# Fitting a helical minibinder to a bacterial iron transporter

How does a helix grip a surface made mostly of β-strands? This site on an iron transporter from Pseudomonadota mixes small nonpolar side chains with hydroxyls and amides, and has charged residues around its edges. A binder must cover the nonpolar groups while offering partners to the polar groups it takes away from water.

Target sequence: MVFSKYSSVATAAMAVVLLSGAATAGEIRIGDPVEKAGMKIAGVYLQAVLMDPENDICGPHTADIHLEADVHALKGNPNGLGKGEWVPYMNASYVLTKKGSDFKDAGPLVAMVANDGPHYGRNVKMAGPGTYHVVFTLQPPSANGMGHHVSKETGVAEWWAPITQEWDFDYVGSTGKKGGY

Starting binder, 72 residues: MPSLAELIARILQLLAEDGDDDDDVELYILLTQMAEAIEANPAGVTADDERIAADLQGQVDEVYRRRQRRRR

The predicted pose of the binder on its target:
Amino acid sequence: MVFSKYSSVATAAMAVVLLSGAATAGEIRIGDPVEKAGMKIAGVYLQAVLMDPENDICGPHTADIHLEADVHALKGNPNGLGKGEWVPYMNASYVLTKKGSDFKDAGPLVAMVANDGPHYGRNVKMAGPGTYHVVFTLQPPSANGMGHHVSKETGVAEWWAPITQEWDFDYVGSTGKKGGY
Amino acid sequence: MPSLAELIARILQLLAEDGDDDDDVELYILLTQMAEAIEANPAGVTADDERIAADLQGQVDEVYRRRQRRRR
């Protein structure tokens, strides 16, 4: 039986975070990726980064992490995207809370590109180490005006209804580095 | 449990007010609850409901961006 590679990767990402600490520049997985509506949806974080434009509440000097929603099409995507293709034109947002605390943070995840490709992201100030809960809310590409064909010969499925995805994860704290350096 | 209509009304109320960072967090919580309500009852949700939800998220994002620029 072939397991989804994404389930194994999520488990390994948690172990890598604990073993390496936050000193490495790698992404840290937030739970196991899921498959919904013809897409793979994953959460990751890394050290806070420099961006242009900045998300001005939490520049790299005050933020702890760069939070990402990674959304890519699966094989056979009903909306006409190819396997592994980044899902563009979404409106994405997050709500973040900490267990045993009144800490809450929320905001948009903005489309941007890094040397490993495009994603939806934001620099975020954490409330120290602990167990956090994150909810992503995803609106489909039609939210930013991406059309789709409806002709019999070239048509694709209707865009999906809004999706929420959530995980609990342990945050062990930052290395004290801002912007990756 | 608030209905979709109640969630929409609350979002519109908060968008009409001159709010702070706590109001911004509440707006995104309400957007999440709205999406959860749509997910929980897809048969009871029209295409117009989904369009309204997307429009409201756009409005929340715009208000959020305006508030961020004021802080620069």
């Amino acid at each position: 039986m072939v397991f989804s590679k994404y389930s194994s990767v999520a488990t390994a990402a948690m172990a890598v975070v604990l073993l390496s600490g936050a000193a490495t520049a790698g992404e840290i997985r937030i739970g196991d990726p899921v498959e919904k509506a013809g897409m793979k949806i994953a959460g990751v974080y890394l050290q806070a980064v420099l961006m242009d434009p900045e998300n001005d509440i939490c520049g790299p000097h005050t933020a702890d992490i760069h939070l990402e929603a990674d959304v890519h099409a699966l094989k056979g995507n009903p909306n006409g995207l190819g396997k592994g293709e980044w899902v563009p034109y979404m409106n994405a947002s997050y709500v973040l809370t900490k267990k045993g605390s009144d800490f809450k943070d929320a905001g948009p995840l903005v489309a941007m590109v890094a040397n490993d490709g495009p994603h939806y992201g934001r620099n975020v100030k954490m409330a120290g180490p602990g167990t956090y809960h994150v909810v992503f809310t995803l609106q489909p590409p039609s939210a930013n005006g991406m059309g789709h064909h409806v002709s019999k010969e070239t048509g694709v499925a209707e865009w999906w209804a809004p999706i929420t995805q959530e995980w609990d994860f342990d945050y062990v704290g930052s290395t004290g580095k801002k912007g990756g350096y | 449990m608030p209905s979709l209509a109640e969630l929409i009304a609350r979002i519109l109320q908060l968008l009409a007010e001159d709010g702070d960072d706590d109001d911004d967090v509440e707006l995104y919580i309400l957007l999440t609850q709205m999406a959860e309500a749509i997910e929980a009852n897809p048969a009871g949700v029209t295409a117009d409901d989904e369009r309204i939800a997307a429009d409201l998220q756009g409005q929340v994002d715009e208000v959020y961006r305006r508030r961020q620029r004021r802080r620069r």

The binder meets the site with its second and third helices. Each design is made from the best so far, the parent, and compared with it. All structures and binding effects here are computed, and only experiments could confirm them.

## T32→V and E39→Q

What happens when helix 2 gives up a hydroxyl and a charge through T32→V and E39→Q? The pair is predicted to stabilize the complex, and this design becomes the parent.

V32 still rests against target V135 but cannot make threonine's hydrogen bond to T137. Q39 trades glutamate's contacts with target I163 and T164 for a hydrogen bond to the P162 backbone, which its amide can donate. Elsewhere, binder Q57 gains a hydrogen bond to target S93, and binder E36 leaves T164. Neither substitution can be credited separately.

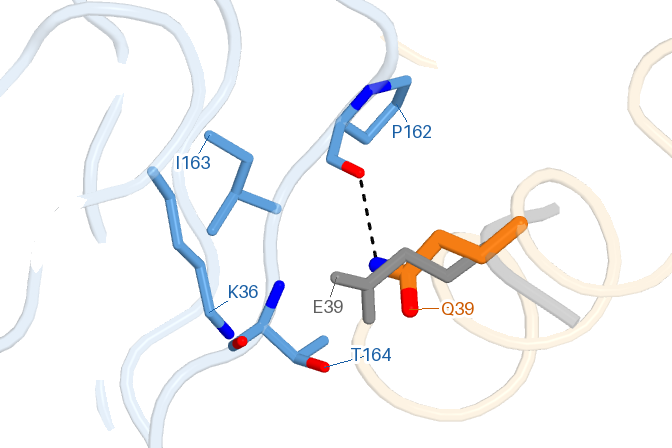
E39→Q near target P162, I163 and T164, with the old side chain gray, the new one orange and target residues blue. In every panel, a dashed line is a polar contact in that particular model; the description keeps to bonds found in a majority of the models.

## A35→D and Q57→E

How does the site respond to the acids introduced by A35→D and Q57→E? The predicted effect is strongly negative.

In helix 2, D35 presses against target T137 and P162, which alanine only grazed. In helix 3, E57 keeps a hydrogen bond to target Q139 but loses those to S93 and the N91 backbone. Binder I38 and E50 also lose their packing. Shielding carboxylates from water without a positive partner is a plausible cost, though either substitution could be responsible.

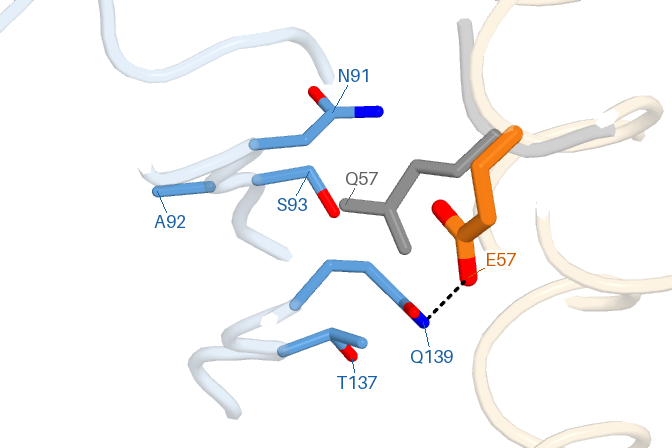
Q57→E beside target N91, S93 and Q139.

## D61→N

Does it matter if D61→N removes a charge from helix 3? The prediction is essentially unchanged, so the parent stays. Aspartate lightly touches target N91 and P108, while the similarly sized asparagine settles against P108. That closer contact seems to be worth little.

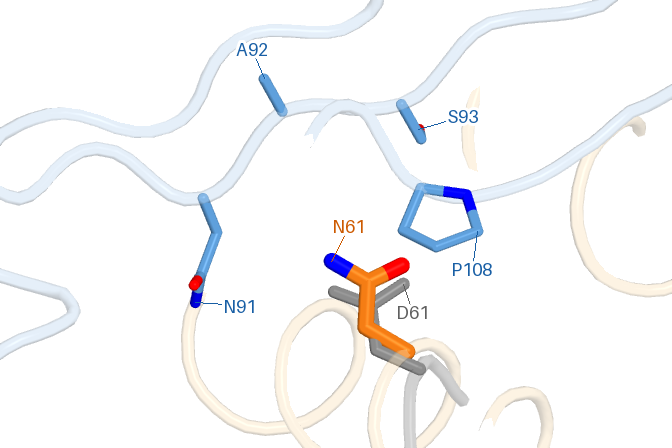
D61→N with target N91, A92, S93 and P108.

## Q68→R

And if Q68→R adds a positive charge late in helix 3? The design scores level with the parent and is set aside. Arginine preserves the packing on target I57 but sits near target R122, a like charge. Any repulsion may be softened by water.

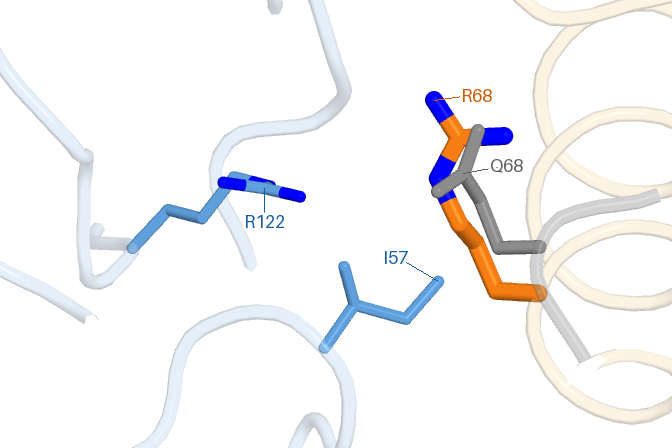
Q68→R near target I57 and R122.

## R65→H

What does the shorter side chain of R65→H do in helix 3? It leaves predicted stability about where it was. Arginine only brushes target V110, whereas histidine hydrogen-bonds to target D56. The bond may merely replace one to water, and the substitution is not kept.

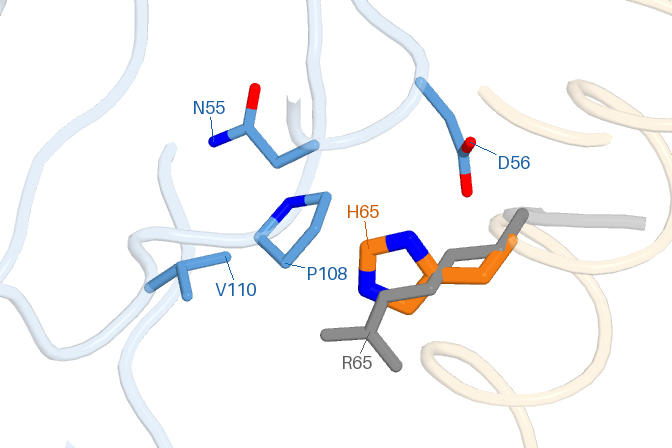
R65→H among target N55, D56, P108 and V110.

## V25→I

Is the extra carbon of V25→I felt in helix 2? The predicted effect is neutral, and valine stays. Both branched side chains lie against target K104 and A106, so the added bulk finds no new partner.

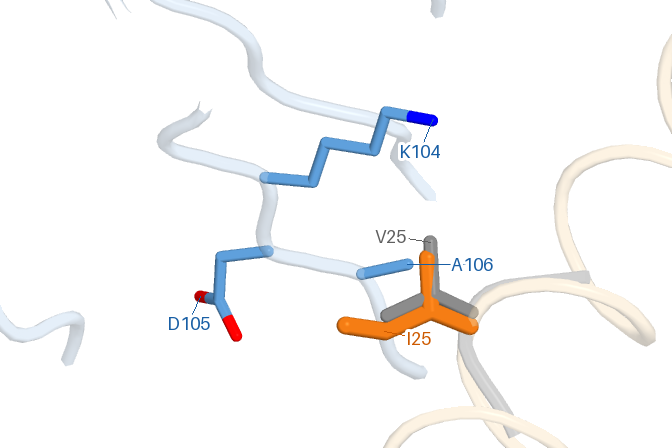
V25→I beside target K104, D105 and A106.

## R65→L

How does a nonpolar residue fare with R65→L? It comes out even with the parent in the prediction. Leucine exchanges arginine's faint contact with target V110 for equally faint ones with N55 and P108. It probably covers too little surface to matter, and it is dropped.

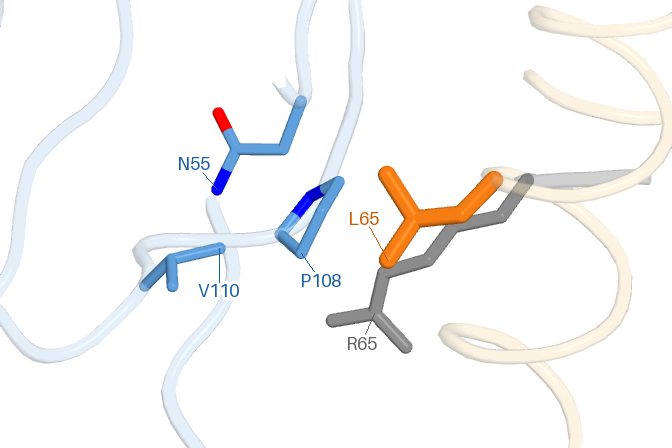
R65→L near target N55, P108 and V110.

## A54→N and R65→F

What if A54→N and R65→F put an amide and an aromatic ring on helix 3? Together they make no appreciable predicted difference, and neither is retained.

N54 keeps alanine's packing on target Q139 and A143 and adds a hydrogen bond to Q139. F65 lies against target P108 and V110, closer than arginine did. Meanwhile, binder Q57 loses its bond to the target N91 backbone, so gains and losses may cancel.

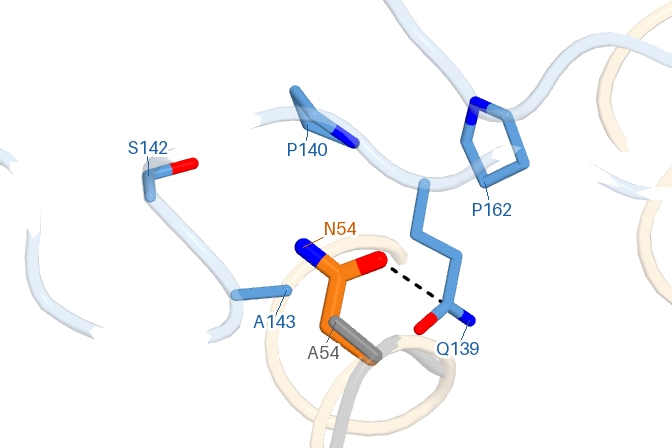
A54→N with target Q139, A143 and P162.

## A35→P and R72→K

Where do A35→P in helix 2 and R72→K at the binder's tail leave the design? It scores far below the parent.

K72 preserves arginine's hydrogen bond to the target D56 backbone and adds packing on I57. P35 fits against target P162 and T164 more closely than alanine, but binder I38, Q39 and E50 lose their contacts with A161 and P162. Proline lacks the backbone NH that a helix needs, making it the likelier cause, although it is not tested alone.

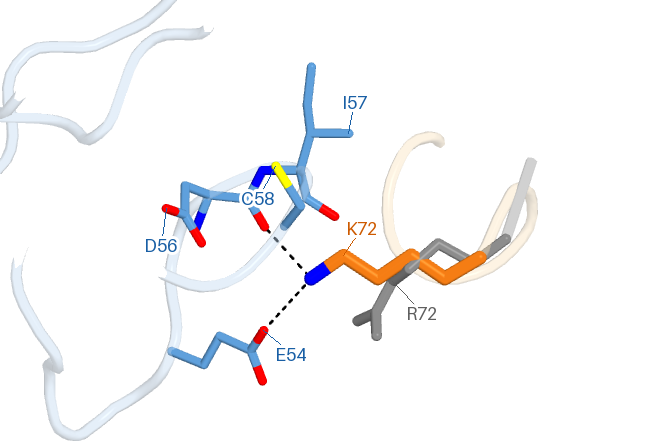
R72→K near target E54, D56, I57 and C58.

## R69→H

Does R69→H, late in helix 3, register at the interface? The prediction hardly moves, and the parent stands. Neither side chain keeps a steady contact with the target, which fits that indifference.

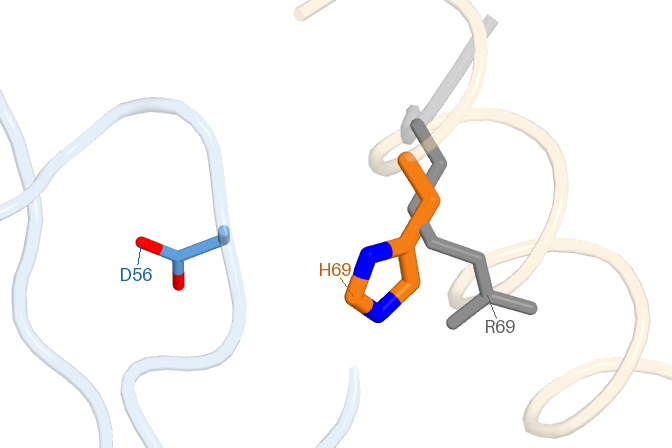
R69→H shown with target D56.

## A35→V

What comes of a branched side chain with A35→V? The design comes out ahead in the prediction and becomes the parent.

Where alanine only skimmed the surface, valine nestles against target T137, P162, I163 and T164. Binder E50 also gains contact with P162. Aspartate and proline made contacts here too, in designs that fell far behind, so touching more is no guarantee. Valine probably works by filling the space without bringing a charge or interrupting the helix's hydrogen bonds.

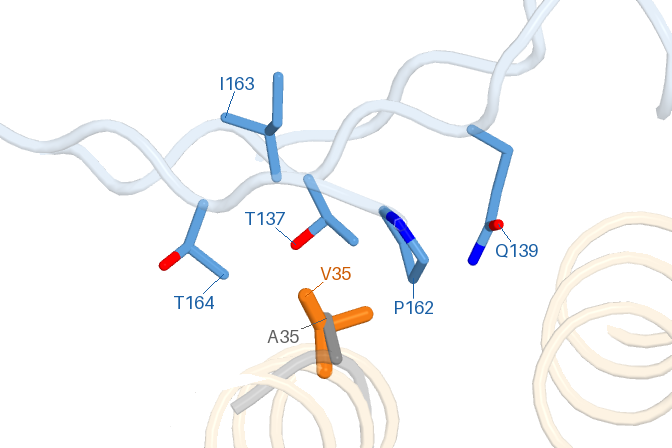
A35→V among target T137, P162, I163 and T164.

## Y28→I

Can an aliphatic side chain replace the ring in helix 2, as in Y28→I? This substitution is predicted to destabilize the complex severely, and it is rejected.

Tyrosine lies across target S93, A106 and G107. With isoleucine, no reliable bound arrangement emerges, so there are no new contacts to compare. A broad, flat ring plausibly covers these small residues in a way that a compact branched chain cannot.

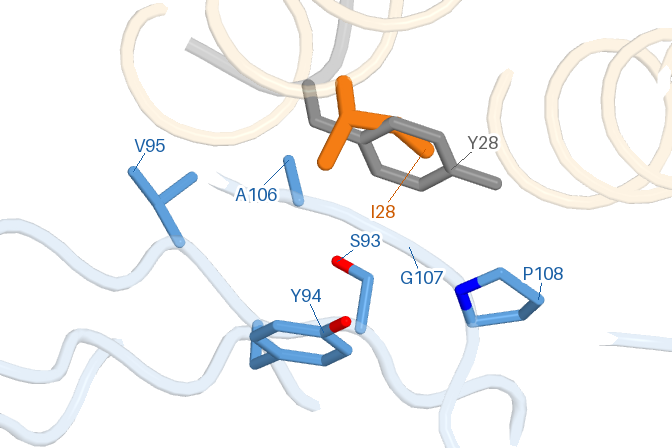
Y28→I beside target S93, A106 and G107.

## Q57→H

What happens when Q57→H turns an amide into a polar ring? The predicted effect is positive, and this design takes over as the parent.

Histidine keeps the hydrogen bonds to target S93 and Q139 but gives up glutamine's backbone bonds to N91 and T137. In exchange, its packing extends beyond Q139 to N91, A92 and T137. The backbone of binder A54 also gains a hydrogen bond to target N91. The ring appears to cover more of the sheet while still satisfying its polar side chains.

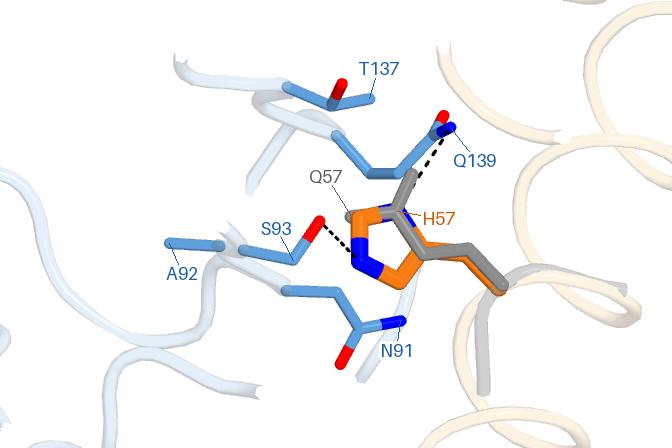
Q57→H with target N91, A92, S93, T137 and Q139.

## D61→N beside H57

Does D61→N behave differently with histidine a helical turn away? Again the design scores about the same as its parent, and aspartate remains. Replacing aspartate's light touch, asparagine packs on target P108 and hydrogen-bonds to the A92 backbone. Binder Q39, however, loses a bond to target T164 that it has in this parent, perhaps offsetting the gain.

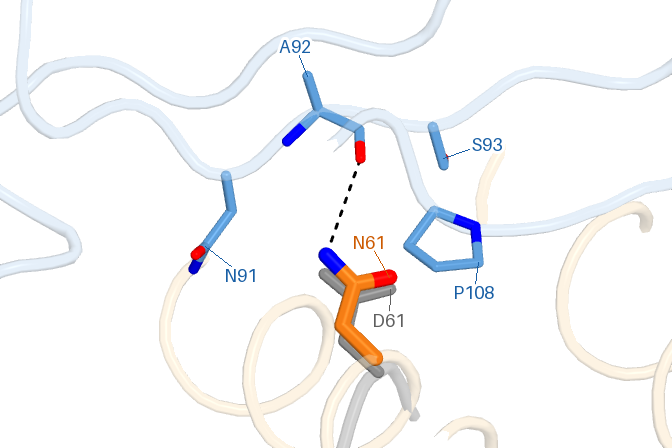
D61→N near target N91, A92 and P108.

## R72→Q

What follows when R72→Q neutralizes the last side chain? Predicted stability holds steady, and the substitution is not adopted. In this parent, arginine scarcely reaches target D56, while glutamine hydrogen-bonds to its backbone. A bond from a chain end, which is probably mobile, may count for little.

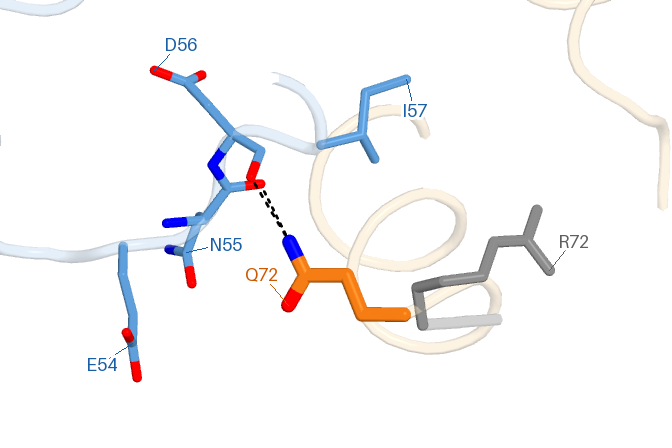
R72→Q beside target N55, D56 and I57.

## G58→A

How does helix 3 take the added methyl of G58→A? The predicted effect is negligible, so glycine stays. Both residues only graze target N91. Alanine generally favors helices, but here binder A54 loses its contacts with target N91, Q139 and A143, which could cancel that benefit.

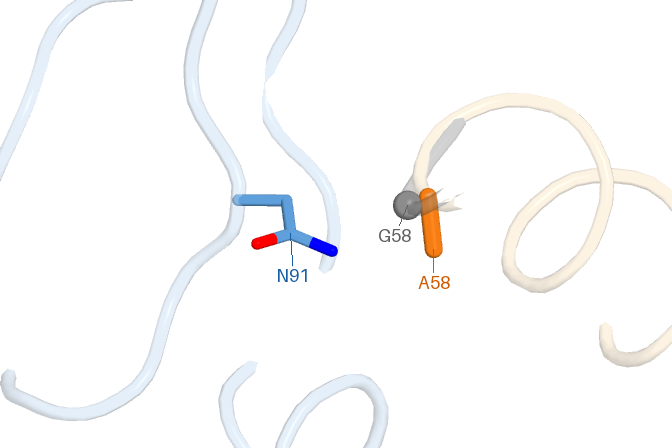
G58→A next to target N91.

## E50→Q

Does the charge removed from helix 3 by E50→Q matter? The design ties with the parent in the prediction and is not carried forward. Glutamine rests on target A161 and P162 just as glutamate does, suggesting that shape matters more than charge here. Binder H57 loses its hydrogen bond to target Q139 without an evident penalty.

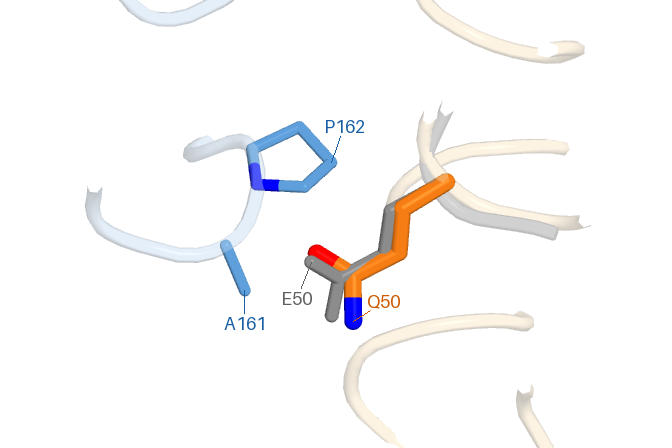
E50→Q with target A161 and P162.

## Y28→D and H57→S

What if Y28→D and H57→S swap both rings for small polar groups? The design comes out far behind in the prediction, and the parent is kept.

Tyrosine covered target S93, A106 and G107, and histidine spanned N91, A92, T137 and Q139. Without them, the binder finds no dependable placement. Lost coverage is a reasonable explanation and agrees with Y28→I, but the cost of serine alone is unknown.

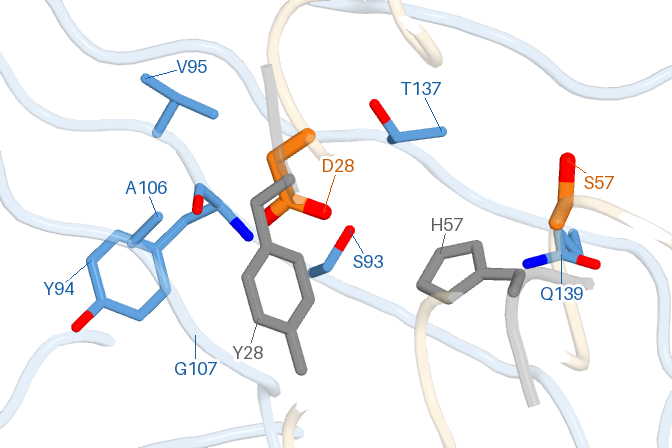
Y28→D and H57→S near target S93, A106, G107, T137 and Q139.

## The resulting design

The best design carries T32→V, A35→V, E39→Q and Q57→H. It scores far above the starting binder, and its interface is predicted with confidence.

Final sequence: MPSLAELIARILQLLAEDGDDDDDVELYILLVQMVEAIQANPAGVTADDERIAADLHGQVDEVYRRRQRRRR

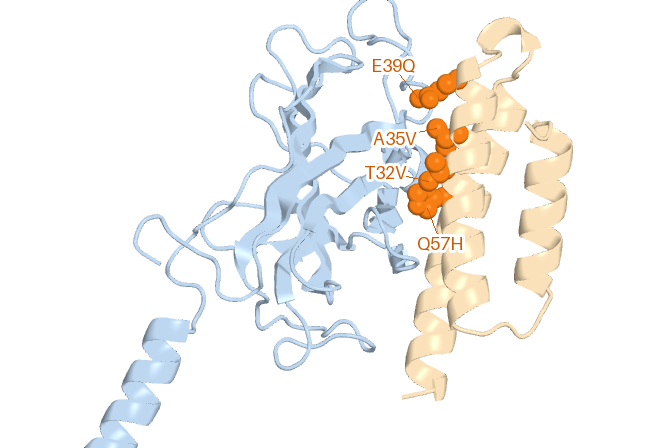
The whole final complex, with the target pale blue, the binder pale orange and side chains that differ from the start as orange spheres.

## What this target wants from a binder

The predictions favor close coverage of the strands. On binder helix 2, that means a broad ring at 28 over target S93, A106 and G107, and a small branched nonpolar residue at 35 against T137 and P162 through T164. Valine at 32 and glutamine at 39 are favored as a pair. On helix 3, position 57 does best with histidine, which packs while hydrogen-bonding to target S93 and Q139.

Binder I29, I38 and Y64 also contact the target, though their preferences are untested. The substitutions tried at binder positions 25, 50, 54, 58, 61, 65, 68, 69 and 72 offer no clear predicted gain, even when they add hydrogen bonds.

Above all, the predictions argue against replacing Y28 with a smaller, nonaromatic residue. On the weaker evidence of paired substitutions, they also discourage acids at 35 and 57, proline within helix 2, and shrinking H57 to serine.